Side-chain swaps in a minibinder against a Lactobacillus delbrueckii PAS domain-containing protein

The target sequence, possibly one domain of this PAS domain-containing protein: MKKRSKQAELAKIAQSEAPIALYQSKSKQIKAIAVSKGLCELYGLPAAELKQLLEQDLFAGLHLDDQPGVQADLTSFTNRDSSGYQSIYRIKLPGQEDYVLFQAQGKFLEDTDCFLVWYTEIVDQPPAGPDHG

The starting minibinder, 82 residues long: MSRRERRRRIRRLLEVLEAIGRELGVEDFEEYRRLREMLMRGELPTEQDIARFALEILRRLDGDIEAAIEAYDRLIEVLRER

This is the structural model for those sequences.
């Protein structure tokens, strides 16, 4: 089903509020195939611009000190040395002055050279409980 | 948000969460239980909390990306509802 519904799967990804991107790993190159509405909102960019940014530099905005670790995690994943991709890193989003902490987690789609990455911003735990509001 | 609106939002989130749990068979997932306890205590989850649940679905249901996306989207729609 999923393989036969490739266009439907791409549309589902593109329209999702989840902050995700679909990539293709082929011949040691990684191309951004689709970006979600949620990822566009997270980056503050329209889909075409975000896709272009990620294709030009998958690590755009990545803190220099975090680059070796993130590269190692991605290489291990694309070489299939790990069952899934996971990295935690500092990133400066377009138009932002400060770094924020991201977690990226990814997994290959079955029997394909494509993988999906889910991005979340890690924020400090708030003090005190739910009655802060 | 008013107390009445907050309670209604939590009730709806619980309904959607429990439906997802039954549909996917993930009621024993750590992040499912954590979200459910949070809602039962009257706490609204953050989008990060919902993402953690979706990530557990992605990880434990081995490549069922559509299930993870659907779960996230359904919960987020309710969370962001006016």
């Amino acid at each position: 089903m999923k393989k036969r519904s490739k266009q439907a799967e791409l549309a589902k990804i593109a329209q999702s509020e989840a902050p995700i991107a679909l990539y293709q790993s082929k011949s040691k190159q990684i191309k951004a195939i689709a970006v979600s509405k949620g990822l566009c909102e997270l980056y503050g960019l329209p889909a075409a611009e975000l896709k272009q940014l990620l294709e030009q530099d998958l690590f755009a905005g990545l803190h220099l000190d975090d680059q070796p670790g993130v590269q190692a995690d991605l290489t291990s994943f694309t070489n299939r040395d790990s069952s899934g991709y996971q990295s935690i890193y500092r990133i400066k989003l377009p138009g932002q002055e400060d770094y924020v902490l991201f977690q990226a987690q990814g997994k290959f789609l079955e029997d394909t050279d494509c993988f999906l990455v889910w991005y979340t911003e890690i924020v400090d735990q708030p003090p005190a409980g739910p009655d802060h509001g | 948000m008013s107390r009445r609106e907050r309670r209604r939002r939590i009730r709806r989130l619980l309904e959607v969460l429990e439906a997802i749990g039954r549909e996917l068979g993930v009621e024993d997932f750590e992040e499912y239980r954590r979200l459910r306890e949070m809602l039962m205590r009257g706490e609204l989850p953050t989008e990060q909390d919902i993402a953690r649940f979706a990530l557990e679905i992605l990880r434990r249901l081995d490549g069922d990306i559509e299930a993870a996306i659907e779960a996230y989207d359904r919960l987020i729609e309710v969370l962001r509802e006016r």

The site combines a target strand surface around Trp118 with a helix bearing Lys12 and a loop running from Ser16 to Pro19. Helices 3 and 4 of the starting binder cover it, with Ala54, Leu55, Ala68, Ile69 and Tyr72 gathered around the target's tryptophan.

Every structure and every effect on binding described here comes from computation, not from experiment. Each candidate is made from the parent, the best design so far, and compared with it. Swaps always refer to binder residues.

1. What does p.Asp62Asn do in the loop between binder helices 3 and 4?

Prediction: The swap is neutral, and the parent stays. Asp62 lies against target Lys107 and forms a salt bridge with it, whereas the uncharged Asn62 only grazes target Glu110. The bridge therefore seems dispensable, at least when a small polar residue takes its place.

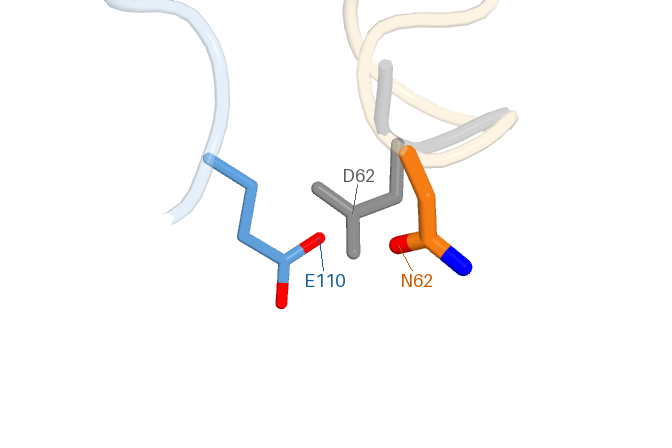
The swap p.Asp62Asn near target Glu110, with the old binder laid onto the new pose, the old side chain gray, the new one orange and target residues blue. Dashes in these pictures mark polar contacts in a single prediction; the description keeps to bonds found in a majority of the models.

2. How do p.Ala54Val in helix 3 and p.Ala68Ser and p.Tyr72Glu in helix 4 fare together?

Prediction: The candidate underperforms in silico and is set aside. All three original residues touch target Trp118, and none of their replacements does. The binder shifts: Val54 skims target Ala18, Ser68 has no lasting partner, and Glu72 hydrogen-bonds to target Ser16 and the Glu17 backbone. These polar bonds probably cannot repay the lost nonpolar packing, though no single swap can be blamed.

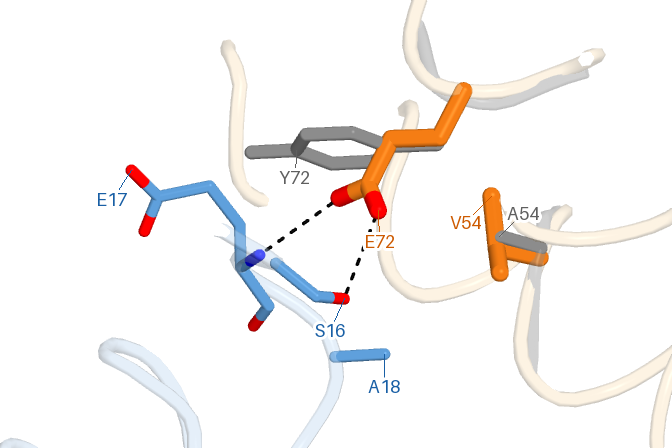
The swaps p.Tyr72Glu and p.Ala54Val with target Ser16, Glu17 and Ala18, the old binder laid onto the new pose.

3. Does p.Gln48Glu in helix 3 make a difference?

Prediction: It is neutral and is not kept. Gln48 lightly brushes target Thr120, Glu121 and Ile122, while the similarly shaped Glu48 rests on Thr120. This edge of the interface appears to tolerate a negative charge without rewarding it.

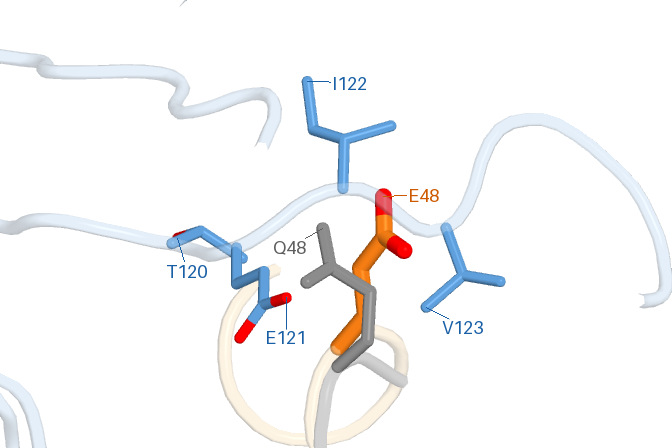
The swap p.Gln48Glu beside target Thr120, Glu121, Ile122 and Val123.

4. What follows from p.Glu43Ile in a binder loop?

Prediction: Modelled binding is about the same, so the parent stands. Neither the charged glutamate nor the hydrophobic isoleucine holds a contact with the target, which likely explains why such different chemistry matters so little.

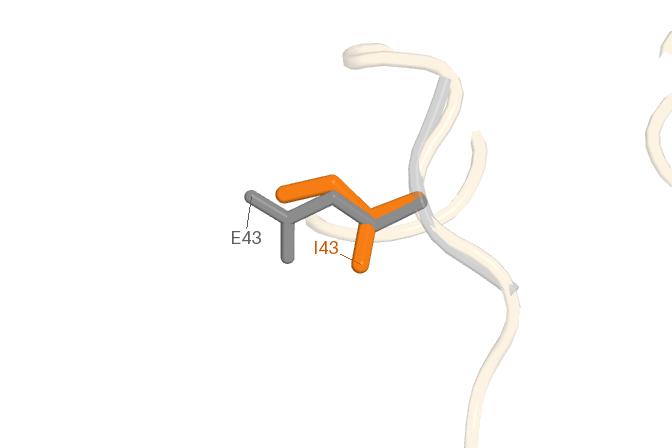
The swap p.Glu43Ile, with the old binder laid onto the new pose and no target residue near enough to draw.

5. What happens with p.Asp62Leu?

Prediction: The effect is strongly negative, and the swap is dropped. The aspartate that pairs with target Lys107 is gone, and the binder can no longer be placed reliably. Since asparagine also removes the charge and is tolerated, the likelier problem is a bulkier, nonpolar side chain in a loop suited to a small polar one.

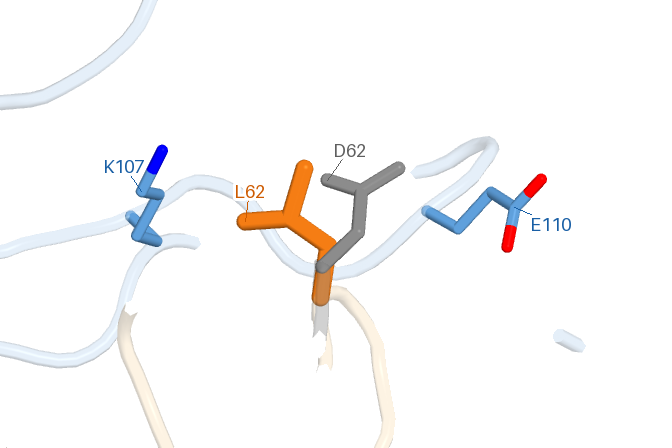
The swap p.Asp62Leu with target Lys107 and Glu110.

6. What comes of combining p.Gln48Glu, p.Leu55Glu and p.Ile65Tyr?

Prediction: The candidate is predicted to bind far more weakly and is discarded. In the parent, Leu55 in helix 3 covers target Gln105, Trp118 and Thr120, and Ile65 in helix 4 meets target Leu109 and Leu116. The new complex is too uncertain to read contacts from. Glu48 alone is neutral, so suspicion falls on burying a charge at 55, crowding at 65, or both.

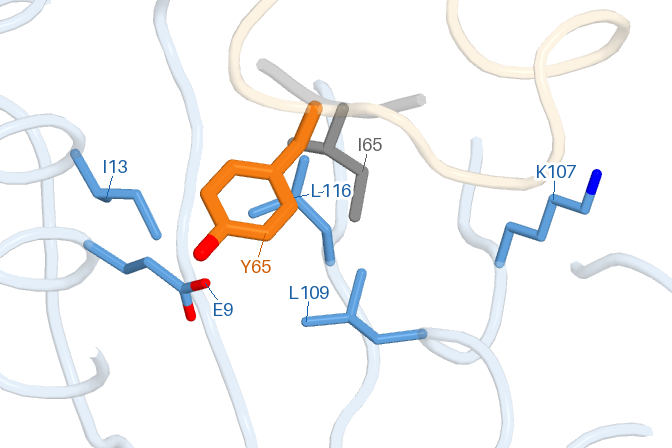
The swap p.Ile65Tyr among target Glu9, Ile13, Lys107, Leu109 and Leu116.

7. How does helix 3 take p.Ala54Leu?

Prediction: The swap is strongly deleterious, and alanine stays. The methyl group of Ala54 sits directly against target Trp118, and with leucine no dependable binding arrangement emerges. The larger side chain may keep the helix from approaching the tryptophan ring closely.

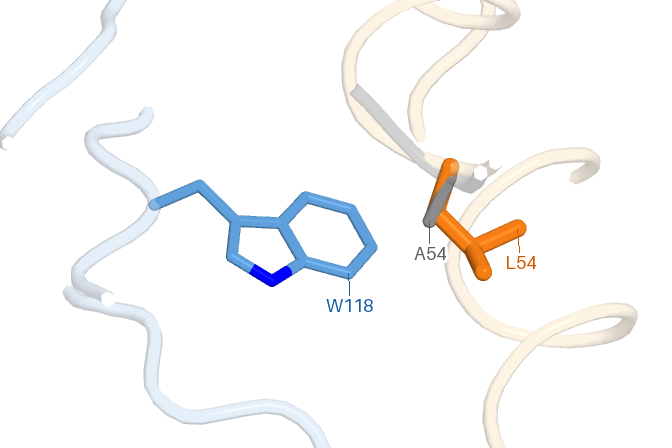
The swap p.Ala54Leu at target Trp118, with the candidate laid onto the parent's pose.

8. What is the effect of p.Ile69Val in helix 4?

Prediction: It is neutral and is not carried forward. Valine, one carbon smaller, keeps isoleucine's contacts with target Lys12 and Trp118 but loses Ile20. The salt bridge from binder Asp62 to target Lys107 also disappears, again suggesting that it contributes little.

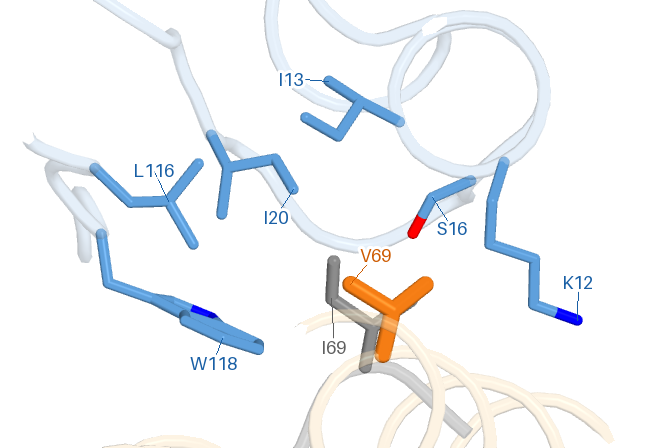
The swap p.Ile69Val among target Lys12, Ile13, Ser16, Ile20, Leu116 and Trp118.

9. Does an aromatic loop residue, p.Glu43Tyr, change matters?

Prediction: The candidate is about level with the parent, which remains in place. Where glutamate has no steady partner, tyrosine just reaches target Ala128. The binder shifts so that its Ala51 meets target Trp118 while its Ala68 leaves it, and such gains and losses may cancel.

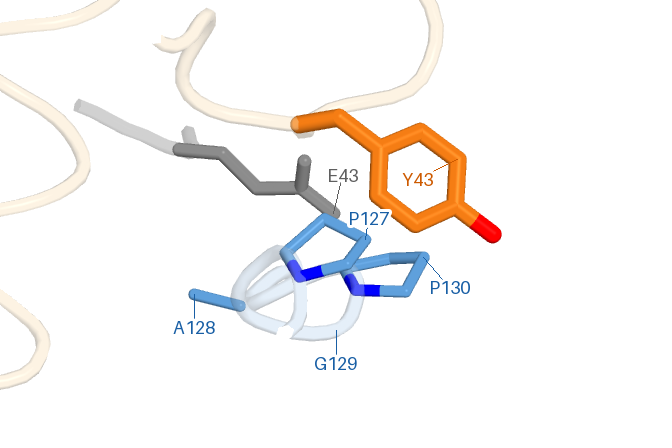
The swap p.Glu43Tyr near target Pro127, Ala128, Gly129 and Pro130.

10. What about p.Asp64Asn, in the loop just before helix 4?

Prediction: The effect is neutral, and the parent is unchanged. Neither residue engages the target consistently, so removing the charge presumably leaves the interface undisturbed.

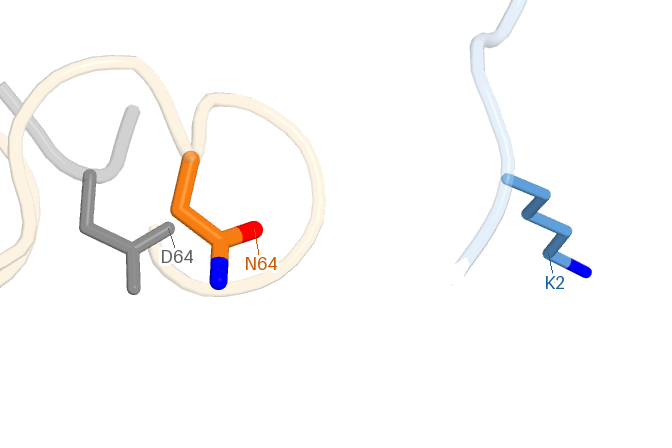
The swap p.Asp64Asn with target Lys2.

11. How does p.Ala54Ile compare with the parent?

Prediction: It is predicted to bind more weakly and is not adopted. Isoleucine touches target Trp118 as alanine does, but its branched bulk gains no further partner. Binder Glu66 also comes close to the like-charged target Glu9. A poorer fit and this repulsion could both contribute.

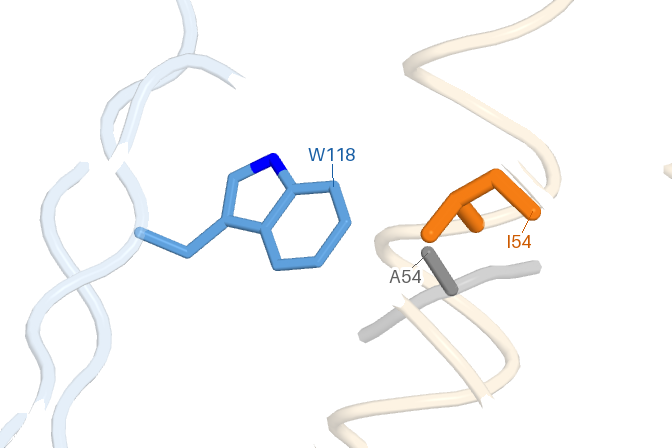
The swap p.Ala54Ile against target Trp118.

12. What do p.Leu55Thr, p.Glu70Leu and p.Asp73Ala do jointly?

Prediction: They are strongly deleterious, and none is kept. In the parent, Leu55 lies on the strand surface around target Trp118. On helix 4, Glu70 pairs with target Lys12, and Asp73 hydrogen-bonds to target Ser16 and the backbone of Glu17 and Ala18. The candidate has no trustworthy placement, plausibly because it gives up hydrophobic bulk and polar anchors at once, but the individual costs cannot be separated.

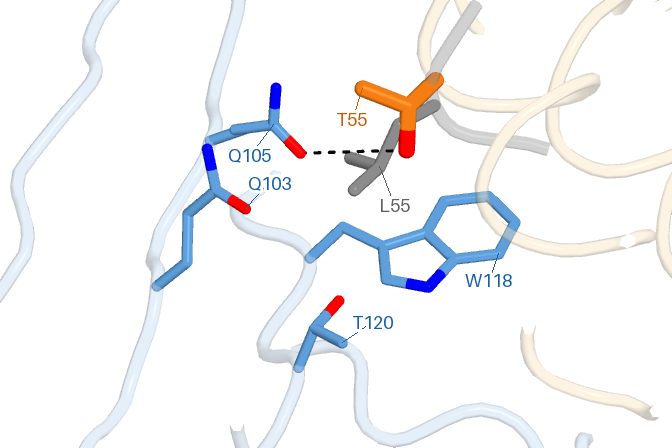
The swap p.Leu55Thr with target Gln103, Gln105, Trp118 and Thr120.

13. Where does the combination of p.Glu43Asn, p.Asp62Phe and p.Ala68Gly lead?

Prediction: It underperforms by a wide margin in silico and is rejected. Its position on the target is unresolved, so the causes are inferred. Position 43 tolerates other swaps, which points to the remaining two. Phenylalanine puts nonpolar bulk where Asp62 meets target Lys107, while glycine removes a methyl group from against target Trp118 and may loosen helix 4.

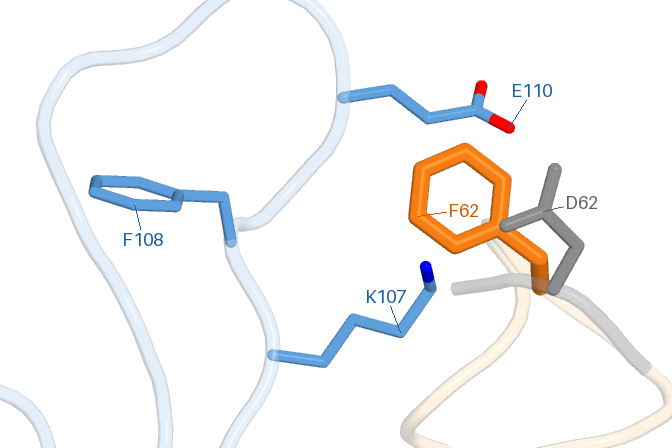
The swap p.Asp62Phe with target Lys107, Phe108 and Glu110, the candidate laid onto the parent's pose.

14. What do p.Ala51Val in helix 3 and p.Asp73Glu and p.Ile76Val in helix 4 do jointly?

Prediction: The candidate is predicted to bind far more tightly and becomes the parent. Ala51 only grazes target Thr120, but Val51 settles against target Gln105 and Trp118. Glu73 keeps the hydrogen bonds to target Ser16 and the Glu17 backbone, losing the one to Ala18, and Val76 gives up isoleucine's contact with target Glu17. The binder shifts, and its Gln48 now rests on target Gln103 and hydrogen-bonds to Thr120, while the binder's Asp62 loses its salt bridge. Closer packing on the strands may explain the gain, but no swap is tested alone.

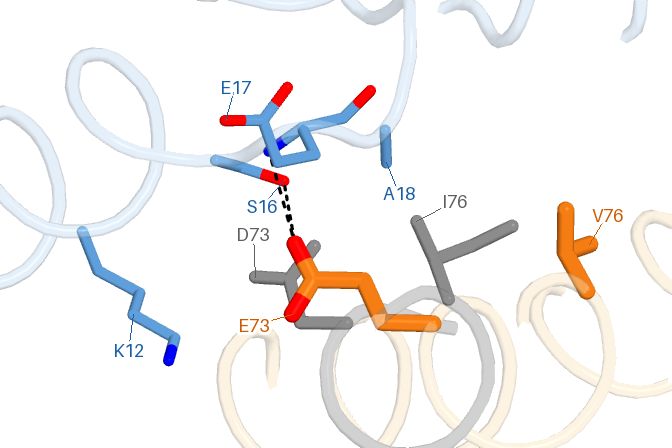
The swaps p.Asp73Glu and p.Ile76Val with target Lys12, Ser16, Glu17 and Ala18.

15. Does p.Asp49Glu in helix 3 make a difference?

Prediction: It is beneficial and is carried forward. Neither residue has a stable target contact, so direct contacts do not explain the result. Next door, the backbone of binder Gln48 gains a hydrogen bond to target Gln105, while binder Ala68 slips off target Trp118. Glutamate generally suits helices better than aspartate, so the effect may be indirect.

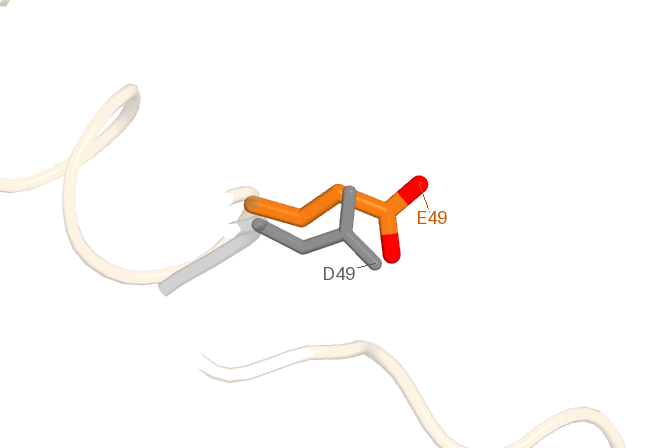
The swap p.Asp49Glu, with no target residue near enough to draw.

16. What happens with p.Val51Leu?

Prediction: The effect is strongly negative, and valine stays. Val51 fits against target Gln105 and Trp118, whereas the leucine candidate yields no credible complex. With alanine and valine both accommodated here, the space is probably too shallow for leucine's longer reach.

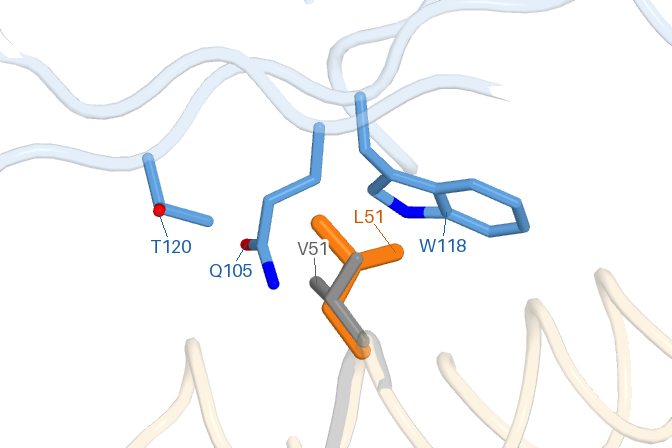
The swap p.Val51Leu with target Gln105, Trp118 and Thr120, the candidate laid onto the parent's pose.

17. How does the charge reversal p.Arg59Glu in helix 3 fare?

Prediction: It outperforms the parent in silico and replaces it. Arg59 lies against target Lys107, placing two positive charges together. Glu59 keeps the contact and forms a salt bridge, and binder Ala68 returns to target Trp118. Turning repulsion into attraction is the likely source of the gain.

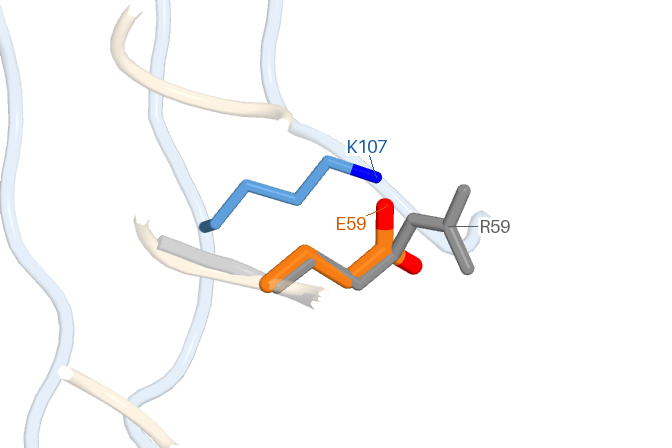
The swap p.Arg59Glu beside target Lys107.

18. What does p.Ala54Leu do in the present parent?

Prediction: It is deleterious and is not kept. This time the complex can be modelled, with leucine touching target Trp118 as alanine does, and the setback is milder than in candidate 7. The contacts alone do not explain the loss, but it fits the inference that this position has little spare room.

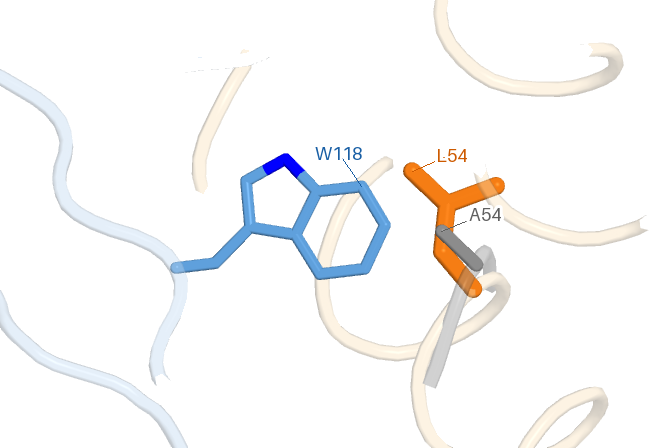
The swap p.Ala54Leu against target Trp118.

The best design overall is candidate 17, which carries p.Asp49Glu, p.Ala51Val, p.Arg59Glu, p.Asp73Glu and p.Ile76Val. Its interface is modelled with confidence, and it is predicted to bind far more tightly than the starting design.

Its sequence: MSRRERRRRIRRLLEVLEAIGRELGVEDFEEYRRLREMLMRGELPTEQEIVRFALEILERLDGDIEAAIEAYERLVEVLRER

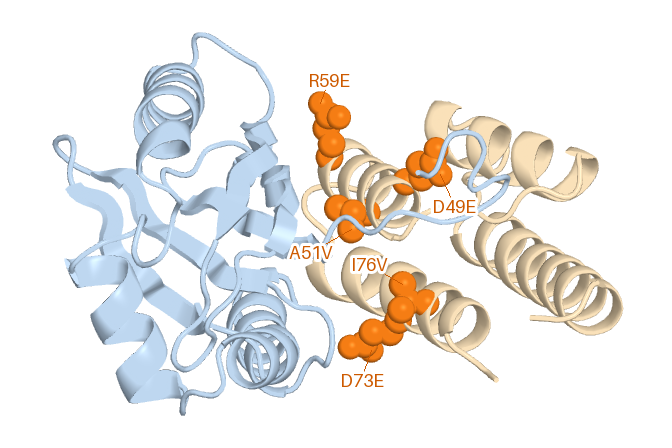
The whole final complex, with the target pale blue, the binder pale orange and the side chains that differ from the start shown as orange spheres.

What does this target want from a binder?

The predictions favor a closely fitted nonpolar patch around target Trp118, built from binder Val51, Ala54, Leu55, Ala68 and Tyr72. Size appears to matter: valine suits 51, and alanine beats every larger residue tried at 54. Support for leucine at 55, alanine at 68 and an aromatic ring at 72 comes only from contacts and combined swaps. Binder Leu58, Ile65 and Ile69 extend the patch over target Ile13, Ile20, Leu109 and Leu116.

Around the patch, the predictions favor matched polar partners. Binder Glu59 and Glu70 pair with target Lys107 and Lys12, respectively, and binder Glu73 hydrogen-bonds to target Ser16 and the Glu17 backbone. Binder Gln48 bonds to the target's strands, and glutamate is preferred to aspartate beside it at 49.

They disfavor leucine at binder position 51, added bulk at 54, a large nonpolar residue at 62, and combinations that strip away the tryptophan's neighbours or the polar anchors. The single swaps tried at binder loop positions 43 and 64 leave predicted binding essentially unchanged.